# Substitutions in a minibinder against VC_A0354

The target is the UPF0157 protein VC_A0354 from Vibrio cholerae serotype O1.

Target sequence: MSRGGFGGLCLGLVVMRCQPLRRALCLLGDNMQFYKADEYQASCENLYRKYELEIAALLPDASIEHIGTSSIPNAVSKGDLDILVGVNGKELENAVKLLSTLGFNEKSDTLRTPELCMLENSSGEDVAFQVVANGSEFEFFVGFRDKLRKNPELVQRYNELKISCTGWSHEEYRRKKSAFIERVLGQA

Starting binder sequence: MSEEELQIYKEFTKEVIREMMELSEDEGEGGEIFLRAAARIIKEIDKAKNRAEVAKLASKVAILLYELVDNKEIYRVFIRIMAFYGADGF

A model of the two together, with the target as the first chain:
Amino acid sequence: MSRGGFGGLCLGLVVMRCQPLRRALCLLGDNMQFYKADEYQASCENLYRKYELEIAALLPDASIEHIGTSSIPNAVSKGDLDILVGVNGKELENAVKLLSTLGFNEKSDTLRTPELCMLENSSGEDVAFQVVANGSEFEFFVGFRDKLRKNPELVQRYNELKISCTGWSHEEYRRKKSAFIERVLGQA
Amino acid sequence: MSEEELQIYKEFTKEVIREMMELSEDEGEGGEIFLRAAARIIKEIDKAKNRAEVAKLASKVAILLYELVDNKEIYRVFIRIMAFYGADGF
Repeated sequence: MSRGGFGGLCLGLVVMRCQPLRRALCLLGDNMQFYKADEYQASCENLYRKYELEIAALLPDASIEHIGTSSIPNAVSKGDLDILVGVNGKELENAVKLLSTLGFNEKSDTLRTPELCMLENSSGEDVAFQVVANGSEFEFFVGFRDKLRKNPELVQRYNELKISCTGWSHEEYRRKKSAFIERVLGQA
Repeated sequence: MSEEELQIYKEFTKEVIREMMELSEDEGEGGEIFLRAAARIIKEIDKAKNRAEVAKLASKVAILLYELVDNKEIYRVFIRIMAFYGADGF
């Protein structure tokens, strides 16, 4: 019986063991599952280096950055990879077209502006490109990453938030996540 | 997506847009135009049939806020929408 056995159960109900518990815990949504950094980050780094080269070949002037939790030491994650592709704003639509040749298509159910376009992988890899206009407000992805890279206590708080949401719906997790991100970015 | 999930998504998006409207009340003529346009978009969100339609309406609000309101700090409120939509680089 590990220490995490009781601390890792996010119980809103009187529930049974993990497998039968799936039905009790999932009455309100999907189970959230998080991996420790050493379980996923090496794979994400390898995949980032691959796409960095492919993006640079198509867009030699683009700013390419590893962002999201996979870019932050010791962060727990669902294991997804996010890559920022910064381009001149006038070139954003052309960049999106070129990146589609890598099998990445616009995600239709998120924010899309002339300065922001999220592309997701059509092949089933959990990889997204955040295509942003250089100098836009959407560079705050890098700001968030850099703040957490400099502050292990913030990383620990973010990890605790994620782990506390294990077994909760995606929507409830995203509410808590959004509040945390805004607080981090609102602080100097 | 279930109808219940869509309703949660709509209510969260409208909540964030209303906060932007409150923060824009003292932002001059651009703020006044933004308030009227955002209020109409909130009503359109009620009619949305799926997440993509809600996201398009939220995107219109983001574009209008950027174009009409000089105080770009209000724009940071869109971080909550991006994170809630689960389509973010955080």

Every structure and binding outcome here is computed, and none is measured.

## Trial 1

Does a binder with glutamate in place of Tyr85, glycine in place of Ala87 and isoleucine in place of Phe90 outperform the starting design?

Prediction: No, it is on par, so the start remains the baseline. Binder Phe90 lies against a hydrophobic patch of target Phe140, Phe141, Phe144, Ile181 and Leu185, of which isoleucine keeps only Phe141. New hydrogen bonds, including one from binder Glu85 to the target's Leu111 backbone, may compensate.

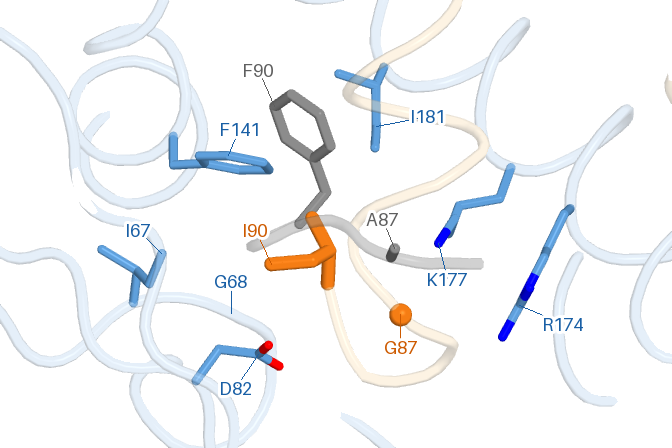
Isoleucine replaces Phe90 and glycine replaces Ala87 near target Phe141 and Lys177, with old side chains gray, new ones orange and target residues blue. The close-ups each come from a single predicted structure, whose polar contacts are dashed; the text follows the consensus of the predictions, so the two can differ.

## Trial 2

Would tyrosine in place of Ala62, arginine in place of Tyr85 and histidine in place of Asp88 make a stronger or weaker candidate?

Prediction: Far weaker, it seems. The substitutions remove the charge that pairs binder Asp88 with target Lys177, but the variant cannot be placed reliably on the target, so the cause remains open.

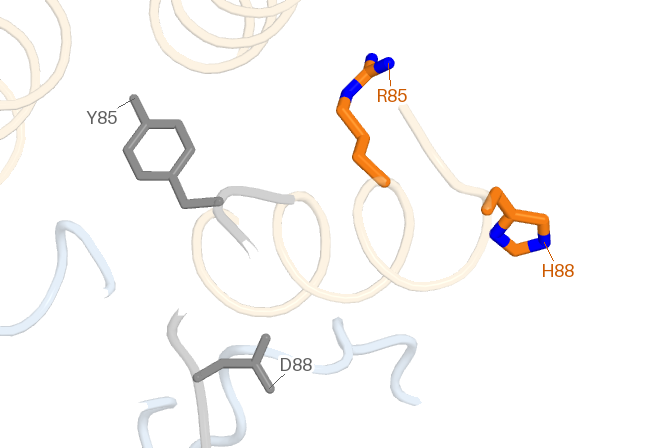
Histidine replaces Asp88 and arginine replaces Tyr85, with the old binder laid onto the new pose.

## Trial 3

With tryptophan in place of Ile79 and valine in place of Gly89, does the binder bind more or less avidly?

Prediction: Less avidly, it seems. Tryptophan loses isoleucine's contact with target Ile181, while valine gains packing but gives up a backbone hydrogen bond to target Gly68. Added bulk may fit poorly at either site.

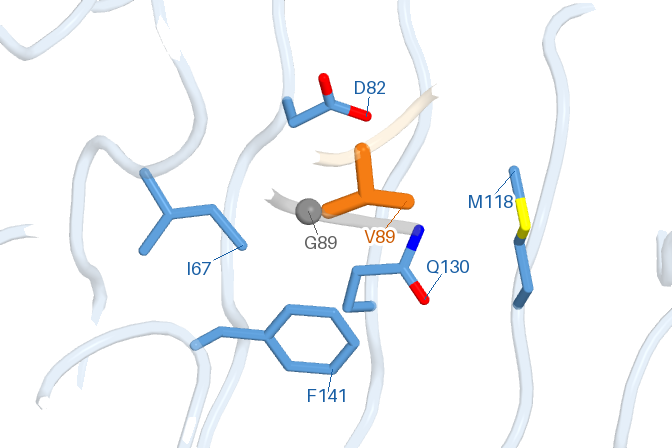
Valine replaces Gly89 beside target Asp82, Met118, Gln130 and Phe141.

## Trial 4

Is a variant with glutamine in place of Arg51 and tyrosine in place of Ala52 worth synthesizing for tighter binding?

Prediction: No, it probably binds far worse. Glutamine still touches target Asp109 but cannot form arginine's salt bridge, and tyrosine meets target Ser108 as alanine does. Contacts with target Leu111 and Phe138 also disappear, though none of this clearly explains so large a drop.

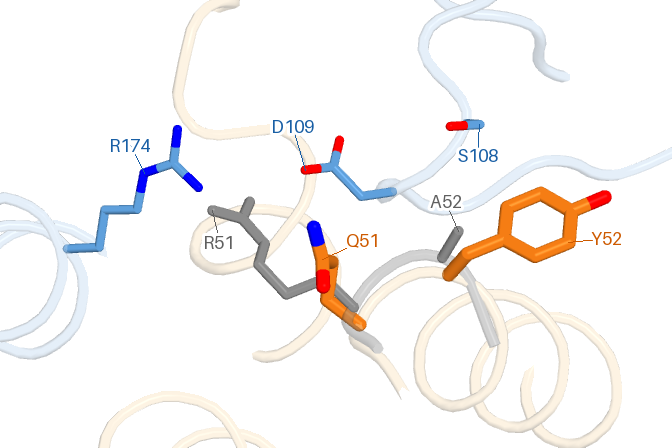
Glutamine replaces Arg51 and tyrosine replaces Ala52 near target Ser108, Asp109 and Arg174.

## Trial 5

Is it deleterious to put asparagine in place of Arg51, tyrosine in place of Ala58 and tryptophan in place of Gly86?

Prediction: No, it is highly advantageous, and this becomes the baseline. Binder Ala58 hardly reaches target Leu111, whereas the tyrosine ring rests against both Thr110 and Leu111. Asparagine gives up the salt bridge to target Asp109, and tryptophan only grazes the target. Better filling at position 58 is a plausible cause, but three residues change together and the binder shifts position.

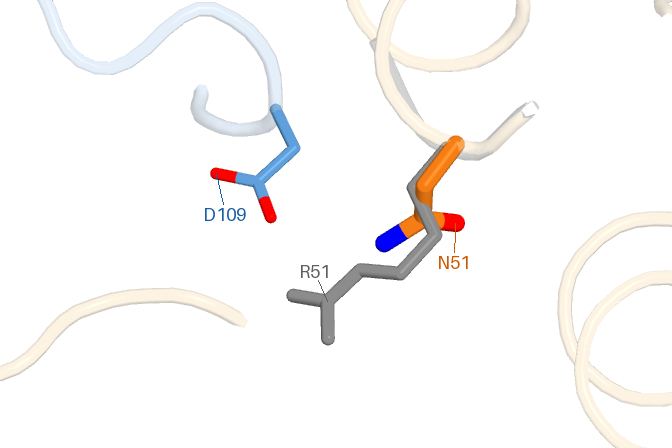
Asparagine replaces Arg51 beside target Asp109, with the old binder laid onto the new pose.

## Trial 6

Does a variant with phenylalanine in place of Tyr9 and arginine in place of Asn51 outperform the baseline?

Prediction: Yes, slightly, and both substitutions carry forward. The restored arginine keeps the contact with target Asp109 and adds a salt bridge to Glu171, perhaps tempered by the nearby positive charge of target Arg174. Neither ring at binder position 9 makes a lasting contact.

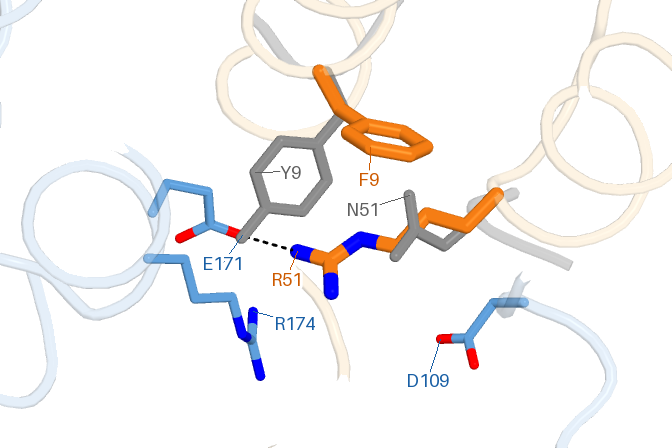
Arginine replaces Asn51 and phenylalanine replaces Tyr9, shown with target Asp109, Glu171 and Arg174.

## Trial 7

Would asparagine in place of Tyr85 and tyrosine in place of Phe90 make a stronger or weaker candidate?

Prediction: Neither; it seems equivalent, and the baseline stays. Asparagine retains contact with target Arg174 and hydrogen bonds to Ser178. Tyrosine keeps an aromatic ring against target Phe141 and Phe144, which may be why little changes.

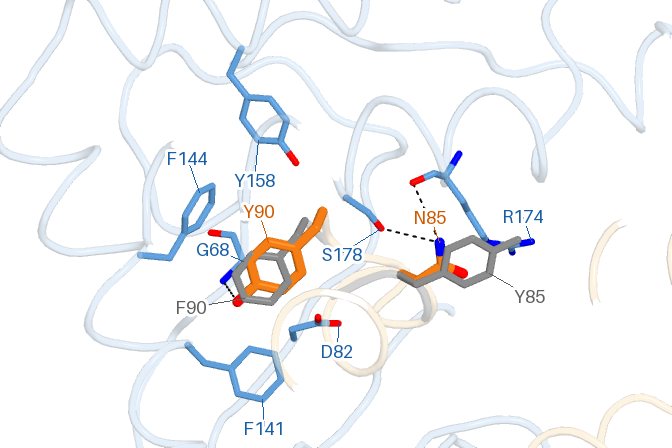
Tyrosine replaces Phe90 and asparagine replaces Tyr85 near target Phe141, Phe144, Arg174 and Ser178.

## Trial 8

With aspartate in place of Ile8 and lysine in place of Arg76, is binding more or less avid?

Prediction: Apparently neither, so both are set aside. Aspartate trades hydrophobic contact with target Leu21 and Leu25 for salt bridges to Arg22 and Arg175, possibly an even exchange. Lysine preserves the charge pairing with target Glu137.

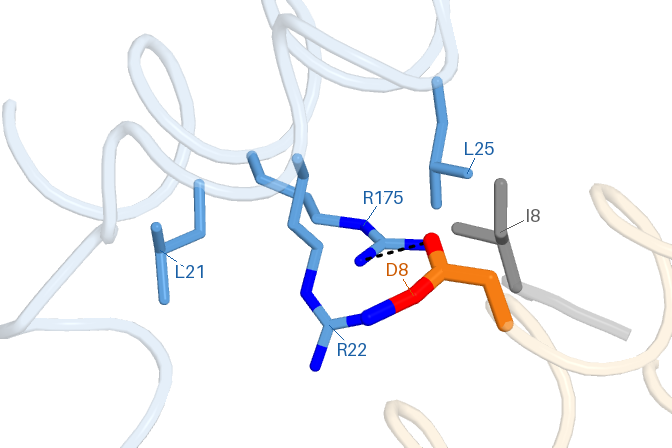
Aspartate replaces Ile8 among target Leu21, Arg22, Leu25 and Arg175.

## Trial 9

For tighter binding, is it worth making a variant with glutamine in place of Ile63, leucine in place of Phe84 and asparagine in place of Trp86?

Prediction: Probably not; binding looks unchanged. Binder Phe84 now occupies the target's hydrophobic patch, where leucine, also nonpolar, keeps Phe140 and Ile181. Glutamine largely lets go of target Pro114, while asparagine hydrogen bonds to the target backbone at Leu111 instead of Asp109.

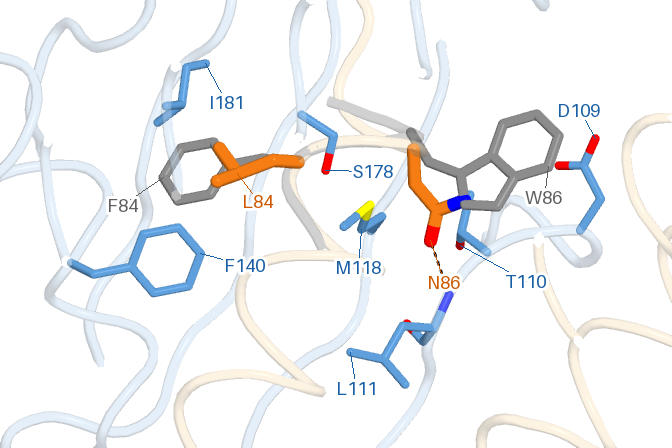
Leucine replaces Phe84 and asparagine replaces Trp86 near target Leu111, Met118, Phe140 and Ile181.

## Trial 10

Are glutamate in place of Ile8 and arginine in place of Phe12 deleterious to binding?

Prediction: No, the pair is neutral and is not kept. Glutamate swaps nonpolar packing for salt bridges to target Arg22 and Arg175. Arginine lies against that same Arg175, as phenylalanine does, but brings a like charge, so attraction and repulsion may cancel.

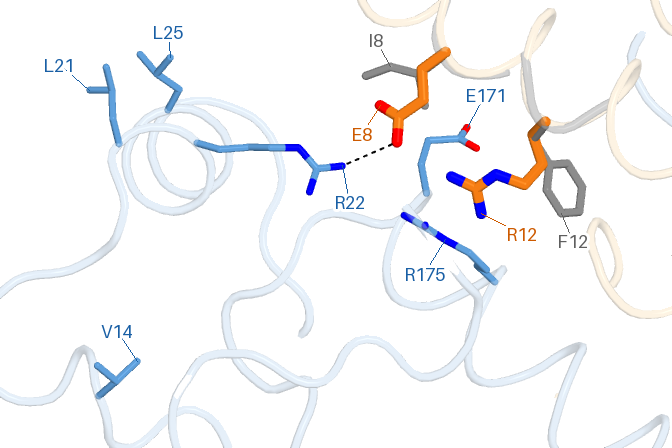
Glutamate replaces Ile8 and arginine replaces Phe12 near target Arg22 and Arg175.

## Trial 11

Does a binder with alanine in place of Tyr58, glutamate in place of Val77 and aspartate in place of Tyr85 outperform the baseline?

Prediction: No, it underperforms. Alanine loses tyrosine's packing against the target loop and its hydrogen bonds to the backbone of Asp109 and Leu111 there. Glutamate finds no stable partner, and aspartate pairs with target Arg175 but sits near negatively charged Glu171. Since position 85 has accepted other polar residues, losing Tyr58 is the likeliest cause, though it is not isolated.

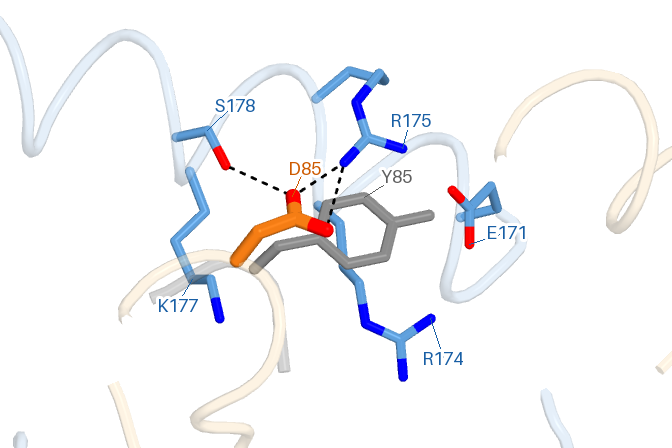
Aspartate replaces Tyr85 among target Glu171, Arg174, Arg175 and Ser178.

## Trial 12

Would lysine in place of Arg76, tyrosine in place of Phe84 and arginine in place of Phe90 give a stronger or weaker candidate?

Prediction: Neither; it seems to match the baseline, which stays. Lysine still pairs with target Glu137, and tyrosine still covers the hydrophobic patch. The pose shifts, and arginine leaves target Phe141 and Phe144 for salt bridges to Asp80, Asp82 and Asp126, which may repay the lost aromatic packing.

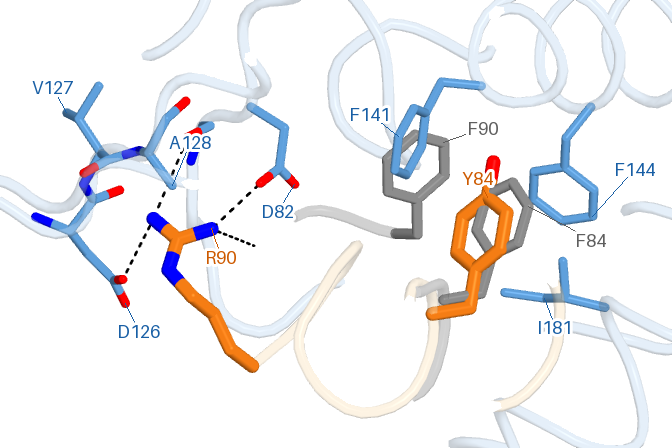
Arginine replaces Phe90 and tyrosine replaces Phe84 near target Asp82, Asp126 and Phe141, with the old binder laid onto the new pose.

## Trial 13

With glutamine in place of Ile8, phenylalanine in place of Ala83 and serine in place of Asp88, does the binder hold on more or less avidly?

Prediction: Apparently neither, and the baseline stands. As the binder repositions, glutamine hydrogen bonds to target Glu171, and phenylalanine meets target Gln130 and Phe141 instead of Phe140. Serine exchanges salt bridges to target Lys78 and Arg174 for a hydrogen bond to Asp80. Gains and losses seem to balance.

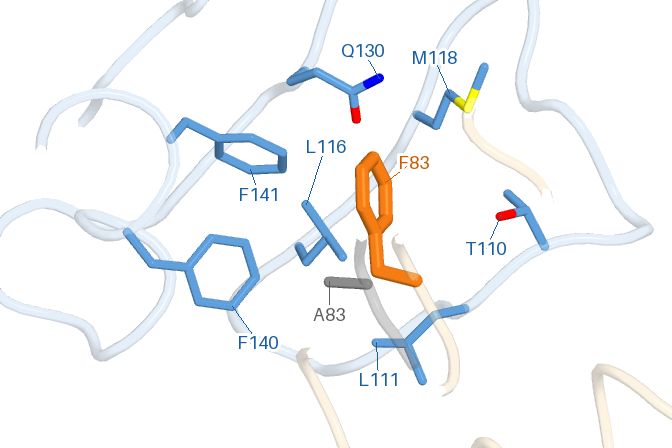
Phenylalanine replaces Ala83 near target Gln130, Phe140 and Phe141.

## Trial 14

Is a variant with leucine in place of Ile8, tyrosine in place of Ala52 and lysine in place of Arg76 worth synthesizing for tighter binding?

Prediction: Probably not; binding looks the same. Leucine and lysine are conservative changes that retain target Leu25 and Glu137, respectively. Tyrosine keeps target Ser108 and adds Asp109. It is tolerated here, so the drop in trial 4 probably depends on the accompanying glutamine or on that earlier baseline.

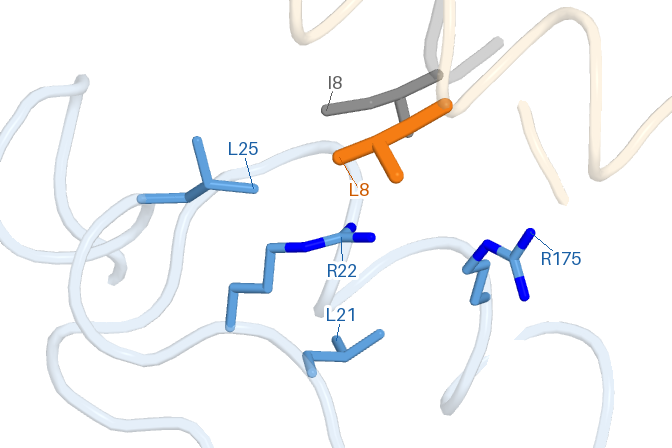
Leucine replaces Ile8 near target Leu21, Arg22 and Leu25.

## Trial 15

Are glutamate in place of Asp70 and glycine in place of Trp86 deleterious to binding?

Prediction: No, they are advantageous, and both are kept. Tryptophan's contacts with target Asp109, Thr110 and Arg174 give way to a backbone hydrogen bond to Lys107. Neither acid at binder position 70 engages the target steadily. Glycine may let the end of the helix settle more comfortably, but the contacts do not clearly explain the gain.

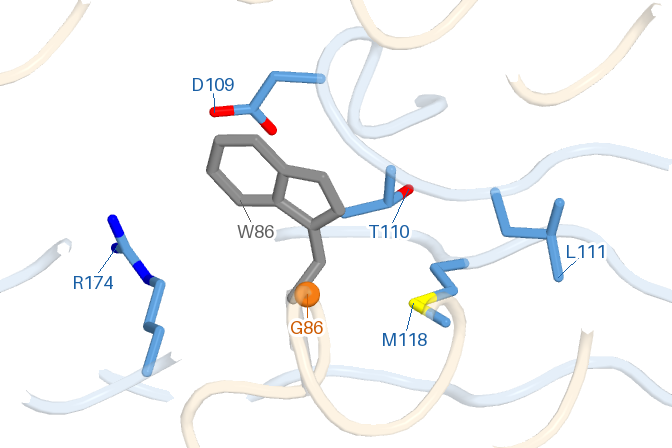
Glycine replaces Trp86 near target Asp109, Thr110 and Arg174.

## What the target wants from a binder

The best design comes from trial 15 and is predicted to bind far better than the start. It differs only by phenylalanine in place of Tyr9, tyrosine in place of Ala58 and glutamate in place of Asp70.

Final sequence: MSEEELQIFKEFTKEVIREMMELSEDEGEGGEIFLRAAARIIKEIDKAKNRAEVAKLYSKVAILLYELVENKEIYRVFIRIMAFYGADGF

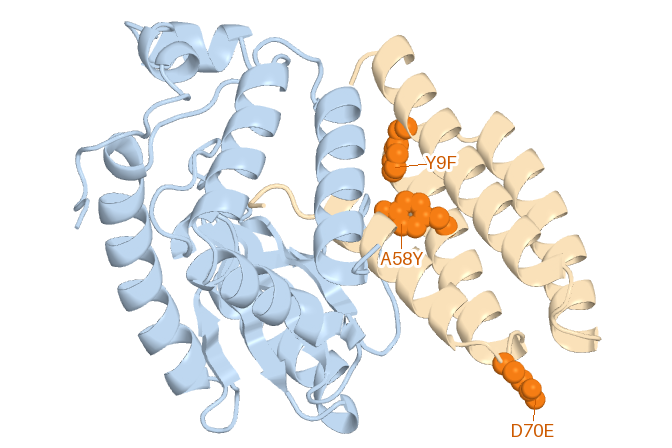
The final complex shows the target in pale blue and the binder in pale orange, with side chains that differ from the start as orange spheres.

The predictions favor tyrosine at binder position 58, where it can both pack against and hydrogen bond to the target loop around Leu111. It is the only lasting substitution that steadily touches the target. They also favor nonpolar side chains at binder positions 79 and 84 against the patch around target Phe140, and a ring at 90 fits beside target Phe141 and Phe144, although isoleucine and arginine are tolerated there.

Around this core, the best model pairs binder Arg51 with target Asp109 and Glu171, binder Arg76 with target Glu137 (lysine also serves), binder Arg80 with target Glu182, and binder Asp88 with target Lys107 and Arg174. Binder positions 8 and 85 accept varied chemistry without predicted gain.

The predictions argue against shrinking Tyr58, enlarging Ile79 and Gly89 together, or repeating the combinations in trials 2 and 4, and they lean toward glycine over tryptophan at 86. Each of these cautions rests on substitutions made in groups.